The target is a bacterial DUF4065 domain-containing protein: MNEITIFSVAEWFLNKEPMTHKKLQKLCWYAYSWFIYIENDSPEDLTNKLFDCKFQAWVHGPVSTELYDIYKGSGMTLLETSKSPKFNAEVEKFLNDIFDNYGEFDGGELESITHQELPWKNARGDLKPYEASQNVISDKDIFKEYAER

The starting binder is a nanobody: EVQLQASGGGLVQAGGSLRLSCAASGRDSVTFVMAWFRQAPGKEREFVTAIRLSLGTTSYTDSVKGRFTISRDNAKNTVYLEMNSLKPEDTAVYYCATPDSIFNRHPHNPNGMDYWGQGTQVTVSS

The predicted pose of the binder on its target:
Amino acid sequence: MNEITIFSVAEWFLNKEPMTHKKLQKLCWYAYSWFIYIENDSPEDLTNKLFDCKFQAWVHGPVSTELYDIYKGSGMTLLETSKSPKFNAEVEKFLNDIFDNYGEFDGGELESITHQELPWKNARGDLKPYEASQNVISDKDIFKEYAER
Amino acid sequence: EVQLQASGGGLVQAGGSLRLSCAASGRDSVTFVMAWFRQAPGKEREFVTAIRLSLGTTSYTDSVKGRFTISRDNAKNTVYLEMNSLKPEDTAVYYCATPDSIFNRHPHNPNGMDYWGQGTQVTVSS
Repeated sequence: MNEITIFSVAEWFLNKEPMTHKKLQKLCWYAYSWFIYIENDSPEDLTNKLFDCKFQAWVHGPVSTELYDIYKGSGMTLLETSKSPKFNAEVEKFLNDIFDNYGEFDGGELESITHQELPWKNARGDLKPYEASQNVISDKDIFKEYAER
Repeated sequence: EVQLQASGGGLVQAGGSLRLSCAASGRDSVTFVMAWFRQAPGKEREFVTAIRLSLGTTSYTDSVKGRFTISRDNAKNTVYLEMNSLKPEDTAVYYCATPDSIFNRHPHNPNGMDYWGQGTQVTVSS
């Protein structure tokens, strides 16, 4: 079984299908986000995480800079992988649920969805929609977004 | 489709113990979370405990902490609820449940559960 990191989760998604860097970032974002909601009891204690990551509220939605540094310069090309990370059955069911729910969208559609959600909006604060930012997205806001639905 | 079978209920004196089981079967029986709820006569169904099967993380409602333990058999799709130091207020029909997806399905919320076992009656008397 492979260690669960943003990198191994990204490789897992790339093993499902080739995709753009933007789509990969958003799938990893939604995997991180839903795991926080389902695996913790309240926004006051969010210690159970799929992986550690500080997503930033960029113009085009949540971004991991660590993933960005690996895949920057790819533009709109489809990323591929030769790796096939393995996780336990429950984590793979979780990731399959994420892929089944979000994988039909392209990166721009996923970006648009993130722009409507509390975590990205709160981290942006009063910034204009196209102003750059490195503001870190709050894990509490992730939990609150899904709890209020 | 997942099928859940809850069993192990019965009549027990206050201070006694029971062990409930919930077995998952059917197509695609791997579940992400399994929860126990209970319903006393004239009351709404309430959350008791849950186990998240990815990390083994457990949750308990306050009234059962320290007395109840939820666990999983790693070799089987079966979850157990060990109930110790039982009290008359624990008398209820106990249900196990799981959602069919993770979206908007927090384990404490009975309205988020898609598959329910048949209830098993627990009666605690003096």

The site is mostly helical. The target's Trp34, Phe35, Tyr37, Ile38, Val91, Phe94, Ile98 and Tyr102 offer nonpolar surface, among the charged Glu39, Asp41, Glu90, Lys93, Asp97 and Arg149.

All structures and outcomes here come from computation, not from experiment. Numbering runs sequentially along each chain, with no antibody scheme. Each variant is made from the best design so far, the incumbent, and compared with it. Swapped residues are always the binder's, and the residues they touch are the target's.

## Variant 1: CDR2 and CDR3

Problem: Leu55 rests on Phe35 and Asn48, Pro99 has no stable contact, and Ile102 touches Trp34, Phe94, Asp97 and Ile98. What do L55T, P99I and I102V do together?

Solution: The variant is more likely to bind, by the model, and becomes the incumbent. Thr55 keeps Phe35 and hydrogen-bonds to Glu39, Ile99 grazes Ile38, and Val102 gives up Ile98. Threonine may suit its partly polar surroundings, but the three swaps share the credit.

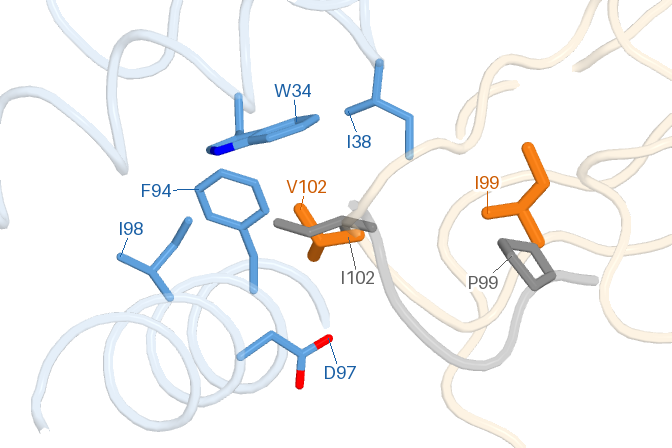
I102V and P99I near target Trp34, Ile38 and Phe94, with old side chains gray, new ones orange and target residues blue. Here and below, any dashes link polar atoms that lie close in one sampled model; the text follows the consensus of the predictions, so the two can differ.

## Variant 2: Larger side chains

Problem: Phe32 lies against Ile38, Lys93 and Phe94, and Ser54 hydrogen-bonds to Glu39. How does the site take F32W and S54R?

Solution: By the model, binding is far less likely. No reliable placement emerges, so there are no contacts to read. Crowding by either larger side chain is one possibility.

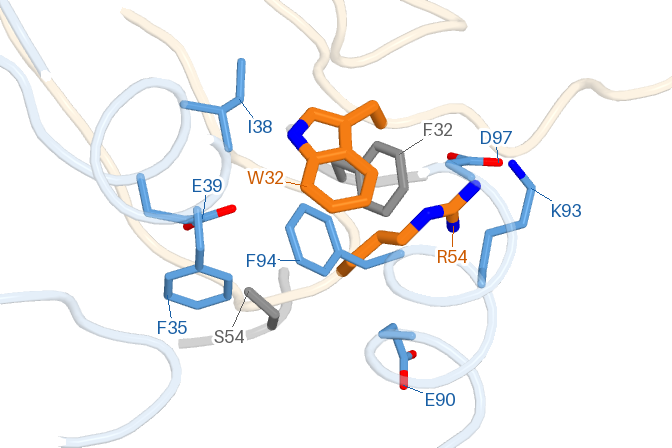
F32W and S54R with target Phe35, Ile38, Glu39 and Phe94.

## Variant 3: Leucine at 32

Problem: F32L alone removes the ring that touches Ile38, Lys93 and Phe94. What follows?

Solution: The model finds this variant more likely to bind, and it takes over as incumbent. Leu32 lies against Glu90 and Lys93. The binder's Leu53 also meets target Glu90, and the backbone of its Val102 bonds to target Asp97. A smaller nonpolar side chain perhaps lets the neighboring loops settle.

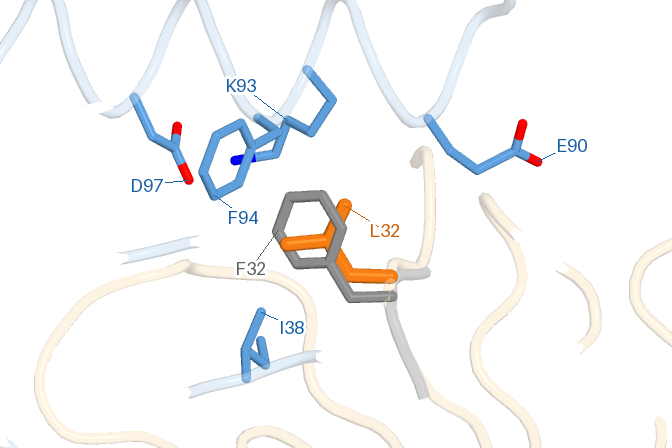
F32L with target Ile38, Glu90, Lys93 and Phe94.

## Variant 4: An isomer and a hydroxyl

Problem: Leu53 touches Glu90, while Phe103 sits among Trp34, Asp97, Ile98, Asn101 and Tyr102. What comes of L53I and F103Y?

Solution: The pair leaves the design less likely to bind, by the model. Ile53 keeps Glu90, but Tyr103 retains only Trp34 and hydrogen-bonds to Arg149. Its hydroxyl may draw the ring out of the pocket, though neither swap is tested alone.

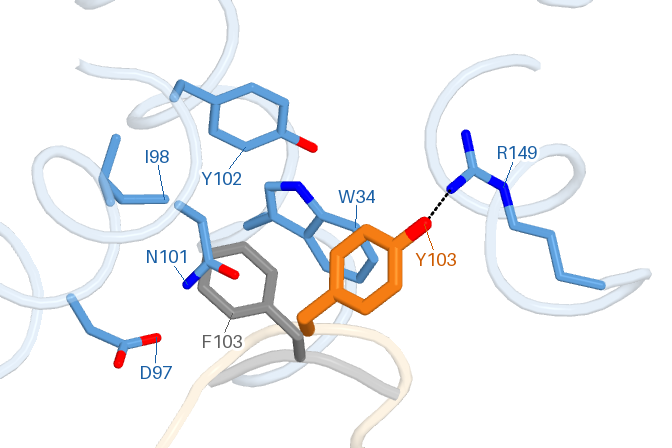
F103Y with target Trp34, Tyr102 and Arg149.

## Variant 5: Flexible side chains

Problem: Ser54 bonds to Glu39, Thr57 bonds to and rests on Asn48, and Phe103 fills the pocket beside Trp34. How do S54R, T57S and F103M fare?

Solution: Binding becomes less likely in the model. Arg54 trades the Glu39 bond for contact with Phe35, Glu90 and Val91. Ser57 still bonds to Asn48, and Met103 holds all of the pocket except Asp97. The cost may lie in placing arginine's charge on partly nonpolar surface.

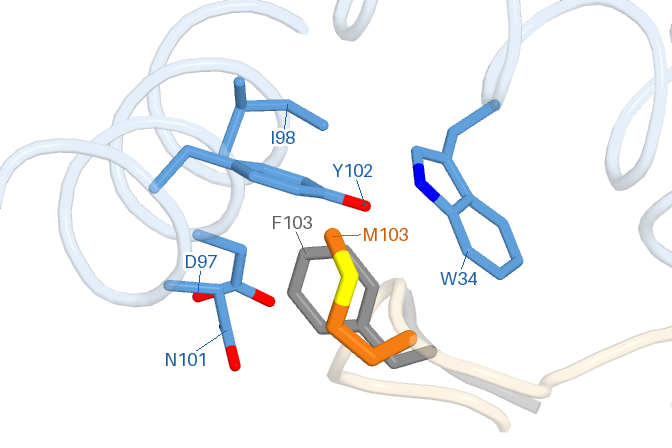
F103M with target Trp34, Ile98 and Tyr102.

## Variant 6: Lysine at 103

Problem: Phe103 touches acidic Asp97 as well as Trp34, Ile98, Asn101 and Tyr102. What happens when F103K puts a positive charge there?

Solution: The design is far less likely to bind, by the model. Lys103 touches only Asn101 and forms no salt bridge with Asp97. This single swap suggests that the pocket needs nonpolar filling, despite the acid nearby.

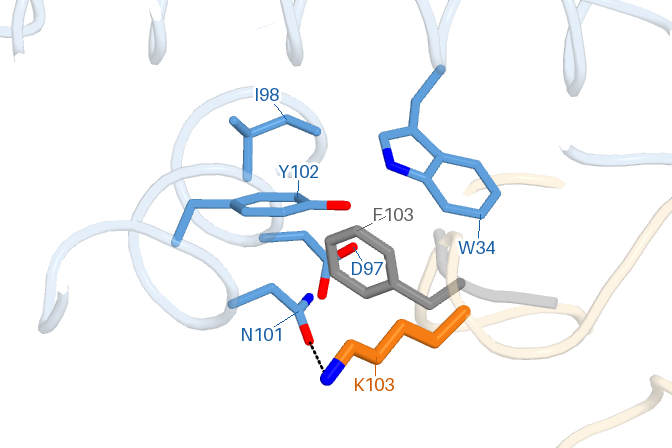
F103K with target Trp34, Asp97 and Asn101.

## Variant 7: All three loops

Problem: Leu32 touches Glu90 and Lys93, Leu53 touches Glu90, and Phe103 occupies the Trp34 pocket. Where do L32F, L53I and F103Y lead?

Solution: The model rates this combination far less likely to bind. Phe32 regains its earlier partners, Ile53 keeps Glu90, and Tyr103 touches only Trp34. The binder's Ser54 and Ser59 lose their hydrogen bonds. Only L32F separates this from variant 4, so the steeper fall supports leucine at 32.

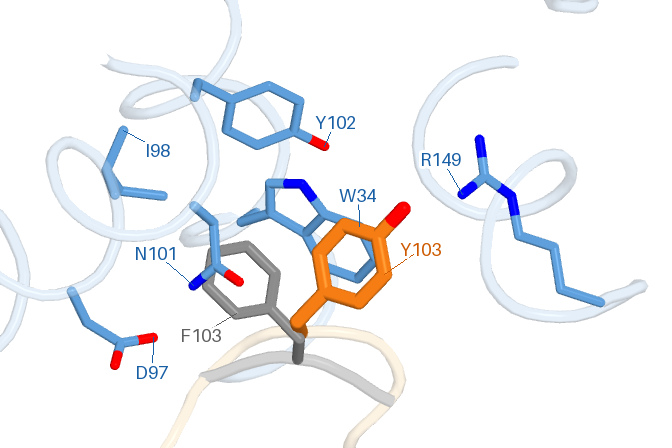
F103Y with target Trp34, Ile98, Tyr102 and Arg149.

## Variant 8: Positions 102 and 108

Problem: Val102 touches Trp34, Phe94 and Asp97, with a backbone bond to the last, and His108 bonds to and leans on Asp41. What do V102I and H108Y bring?

Solution: They make binding less likely, by the model. Ile102 reaches nothing new and loses the backbone bond, while Tyr108 keeps only its hydrogen bond to Asp41. The binder's His106 also loses its bond to target Tyr37, so the added bulk may displace CDR3.

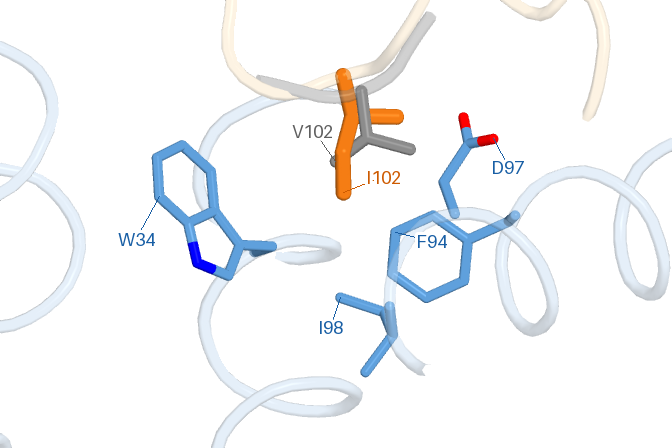
V102I with target Trp34, Phe94 and Asp97.

## Variant 9: Along CDR3

Problem: Phe103 fills the Trp34 pocket, His106 bonds to the backbone of Tyr37 and Asn40, and Pro107 brushes Ile38. What is the effect of F103L, H106R and P107L?

Solution: In the model, the result is far less likely to bind. Leu103 lets go of Asp97 and Ile98, Arg106 bonds to the backbone of Arg149 instead, and Leu107 rests on Ile38. Losing proline's rigidity may unsettle the loop, but the effects cannot be separated here.

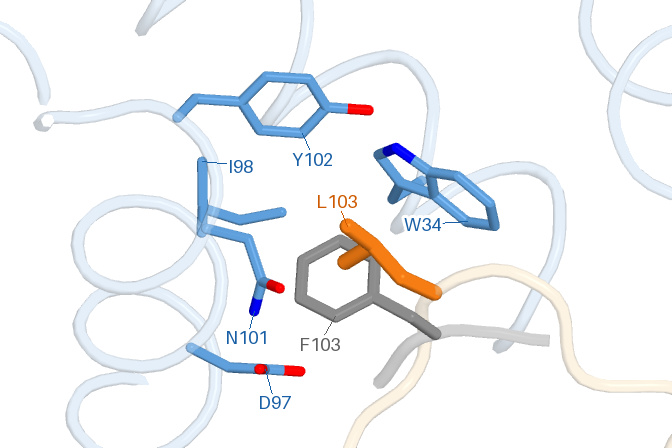
F103L with target Trp34, Asp97 and Ile98.

## Variant 10: A more nonpolar CDR3

Problem: Phe103 sits beside Trp34, Arg105 skims Tyr37 and Ile38, and Pro107 just reaches Ile38. How do F103W, R105L and P107V compare?

Solution: Binding is far less likely, by the model. Trp103 keeps every pocket partner, Leu105 settles on Tyr37 and Ile38, and Val107 still grazes Ile38. These contacts do not explain the fall, although proline is lost here as in variant 9.

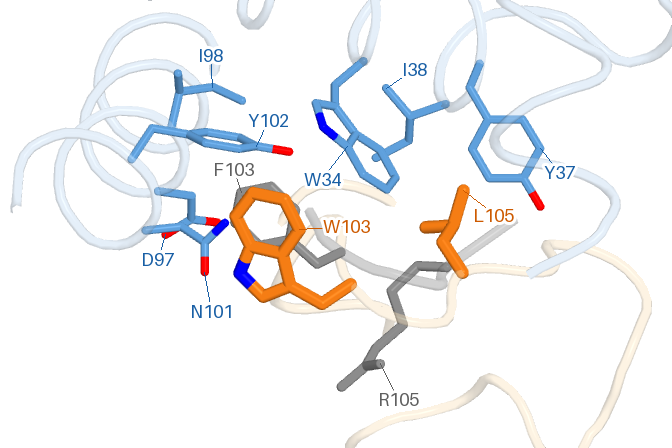
F103W and R105L with target Trp34, Tyr37 and Ile38.

## Variant 11: Positions 52, 59 and 103

Problem: Arg52 forms a salt bridge with Asp41 and bonds to the backbone of Ile38 and Asn40. Ser59 also bonds to Asp41, and Phe103 holds the Trp34 pocket. What about R52L, S59G and F103Y?

Solution: This variant is far less likely to bind, and the model cannot place it with confidence. Leucine and glycine cannot make those side-chain bonds, which plausibly adds to any cost of tyrosine at 103.

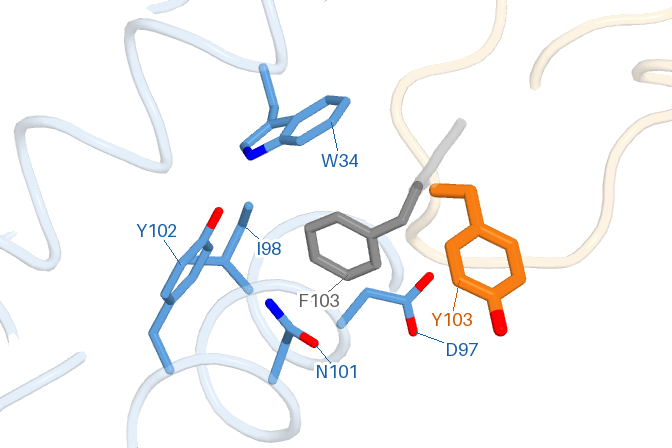
F103Y, laid onto the earlier design's pose, with target Trp34, Ile98 and Tyr102.

## Variant 12: Polar to nonpolar

Problem: Ser54 hydrogen-bonds to Glu39, and Arg105 makes only light contact with Tyr37 and Ile38. What results from S54I and R105F?

Solution: By the model, the design is more likely to bind, and it is the new incumbent. Ile54 nestles among Phe35, Glu39, Glu90, Val91 and Phe94, while the backbone of binder Thr55 picks up a bond to Glu39. Phe105 lies on Tyr37 and Ile38, with a backbone bond to Tyr37. Both swaps probably bury nonpolar surface, and either may drive the gain.

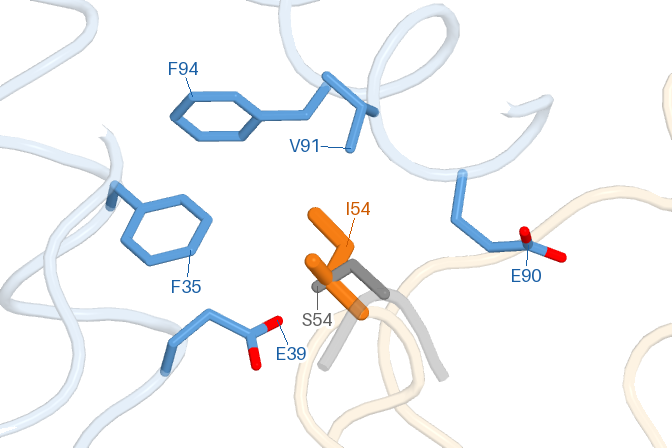
S54I with target Phe35, Glu39, Val91 and Phe94.

## Variant 13: Polar rings

Problem: Val30 touches Ala89, Glu90 and Lys93, Leu32 now touches Glu90, Lys93 and Phe94, and Ile54 covers the patch around Phe35 and Val91. What do V30Y, L32H and I54H change?

Solution: The model makes binding far less likely. Tyr30 keeps only Glu90, His54 keeps only Phe35, and His32 lies on Ile38 and Phe94. Flat, polar rings seem to fit here less well than branched aliphatic side chains.

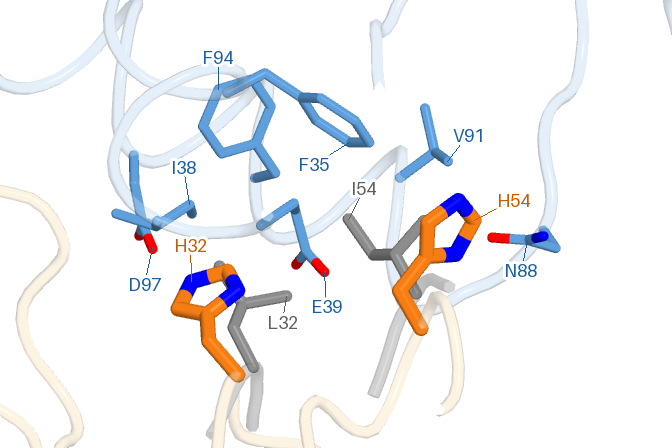
I54H and L32H with target Phe35, Ile38 and Phe94.

## Variant 14: Arginine at 106

Problem: In the current incumbent, His106 rests against Arg149 and bonds to its backbone. What does H106R do alone?

Solution: The variant is about as likely to bind as before, by the model, and the incumbent stays. Arg106 keeps the bond to the Arg149 backbone, suggesting that either hydrogen-bond donor serves.

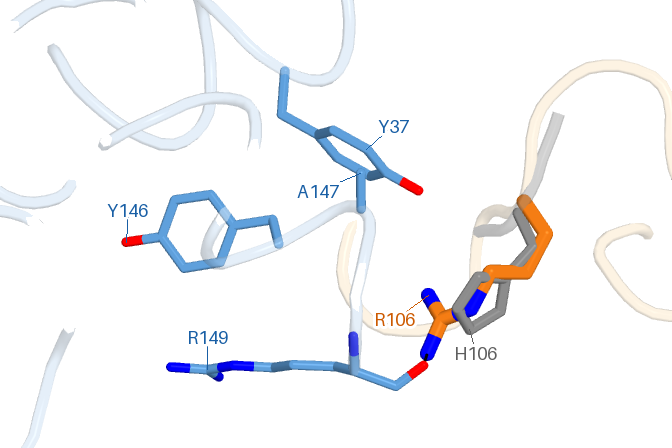
H106R with target Tyr37, Tyr146 and Arg149.

## Variant 15: Leucine at 103

Problem: Phe103 still touches Trp34, Asp97, Ile98, Asn101 and Tyr102. How does F103L fare by itself?

Solution: The modelled likelihood of binding hardly moves, and the swap is not kept. Leu103 holds Trp34, Asn101 and Tyr102, so a ring appears dispensable. With H106R also neutral, suspicion in variant 9 falls on P107L, although that variant has a different parent and its swaps may interact.

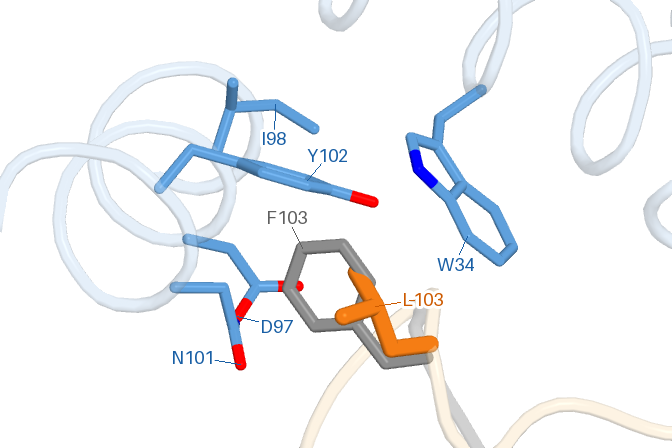
F103L with target Trp34, Asn101 and Tyr102.

## Variant 16: Positions 33 and 100

Problem: Val33 touches Ile38, and Asp100 bonds through its backbone to Lys93. What follows from V33K and D100E?

Solution: This design is less likely to bind, by the model. Glu100 preserves the backbone bond, but Lys33 finds no lasting partner. The lost nonpolar contact with Ile38 is the likelier cause.

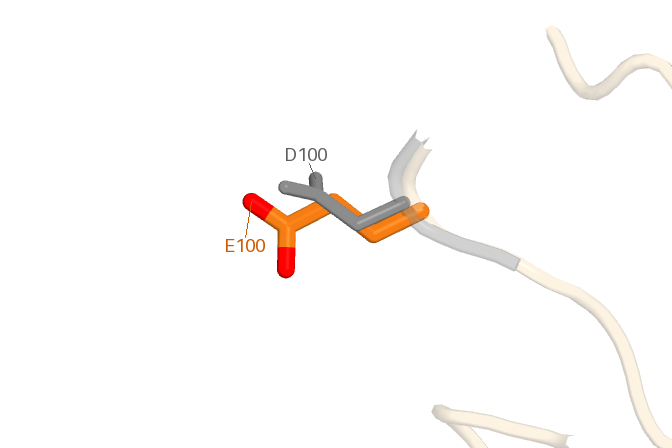
D100E, with no target residue close enough to be drawn.

## Variant 17: Rearranged charges

Problem: Leu32 touches Glu90, Lys93 and Phe94, Arg52 pairs with Asp41 and bonds to the Ile38 backbone, and Asp100's backbone bonds to Lys93. Where do L32R, R52N and D100S leave the design?

Solution: It is far less likely to bind, by the model, and no dependable complex emerges. Asn52 cannot form the salt bridge, and Arg32 would bring a positive charge near Lys93. Either could contribute.

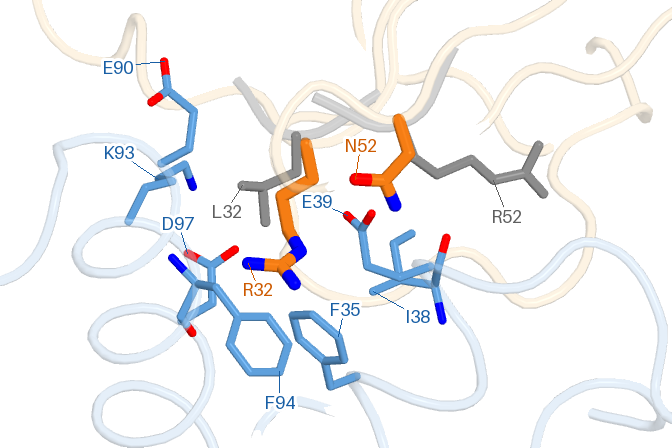
L32R and R52N, laid onto the earlier design's pose, with target Ile38, Glu39, Glu90 and Lys93.

## What the target wants

The best design is variant 12, which carries F32L, S54I, L55T, P99I, I102V and R105F. By the model, it is far more likely to bind than the start, and its interface is confidently predicted.

Its sequence is: EVQLQASGGGLVQAGGSLRLSCAASGRDSVTLVMAWFRQAPGKEREFVTAIRLITGTTSYTDSVKGRFTISRDNAKNTVYLEMNSLKPEDTAVYYCATIDSVFNFHPHNPNGMDYWGQGTQVTVSS

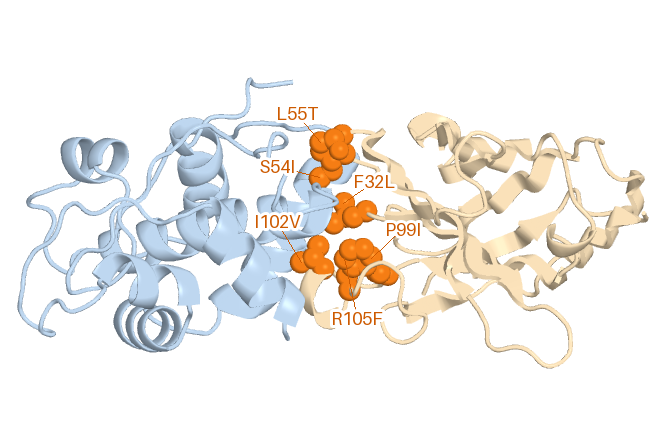
The final complex, with the target pale blue, the binder pale orange and side chains that differ from the start as orange spheres.

The predictions favor nonpolar contacts from all three binder loops. Single swaps give the clearest evidence: leucine does better than phenylalanine at 32, and either phenylalanine or leucine at 103 suits the pocket at target Trp34 and Tyr102. Combined swaps support binder Ile54 on target Phe35, Val91 and Phe94, binder Phe105 on target Tyr37 and Ile38, and compact valines at 30, 33 and 102.

Around these, the predictions favor keeping polar links: binder Arg52 and Ser59 to target Asp41, and binder Thr55 to target Glu39. Position 106 accepts histidine or arginine.

They disfavor lysine at 103. Less certainly, because the swaps come in groups, they also disfavor tyrosine at 103, bulky or charged residues at 32 and 33, arginine or histidine at 54, and replacing the binder's Arg52 or Pro107.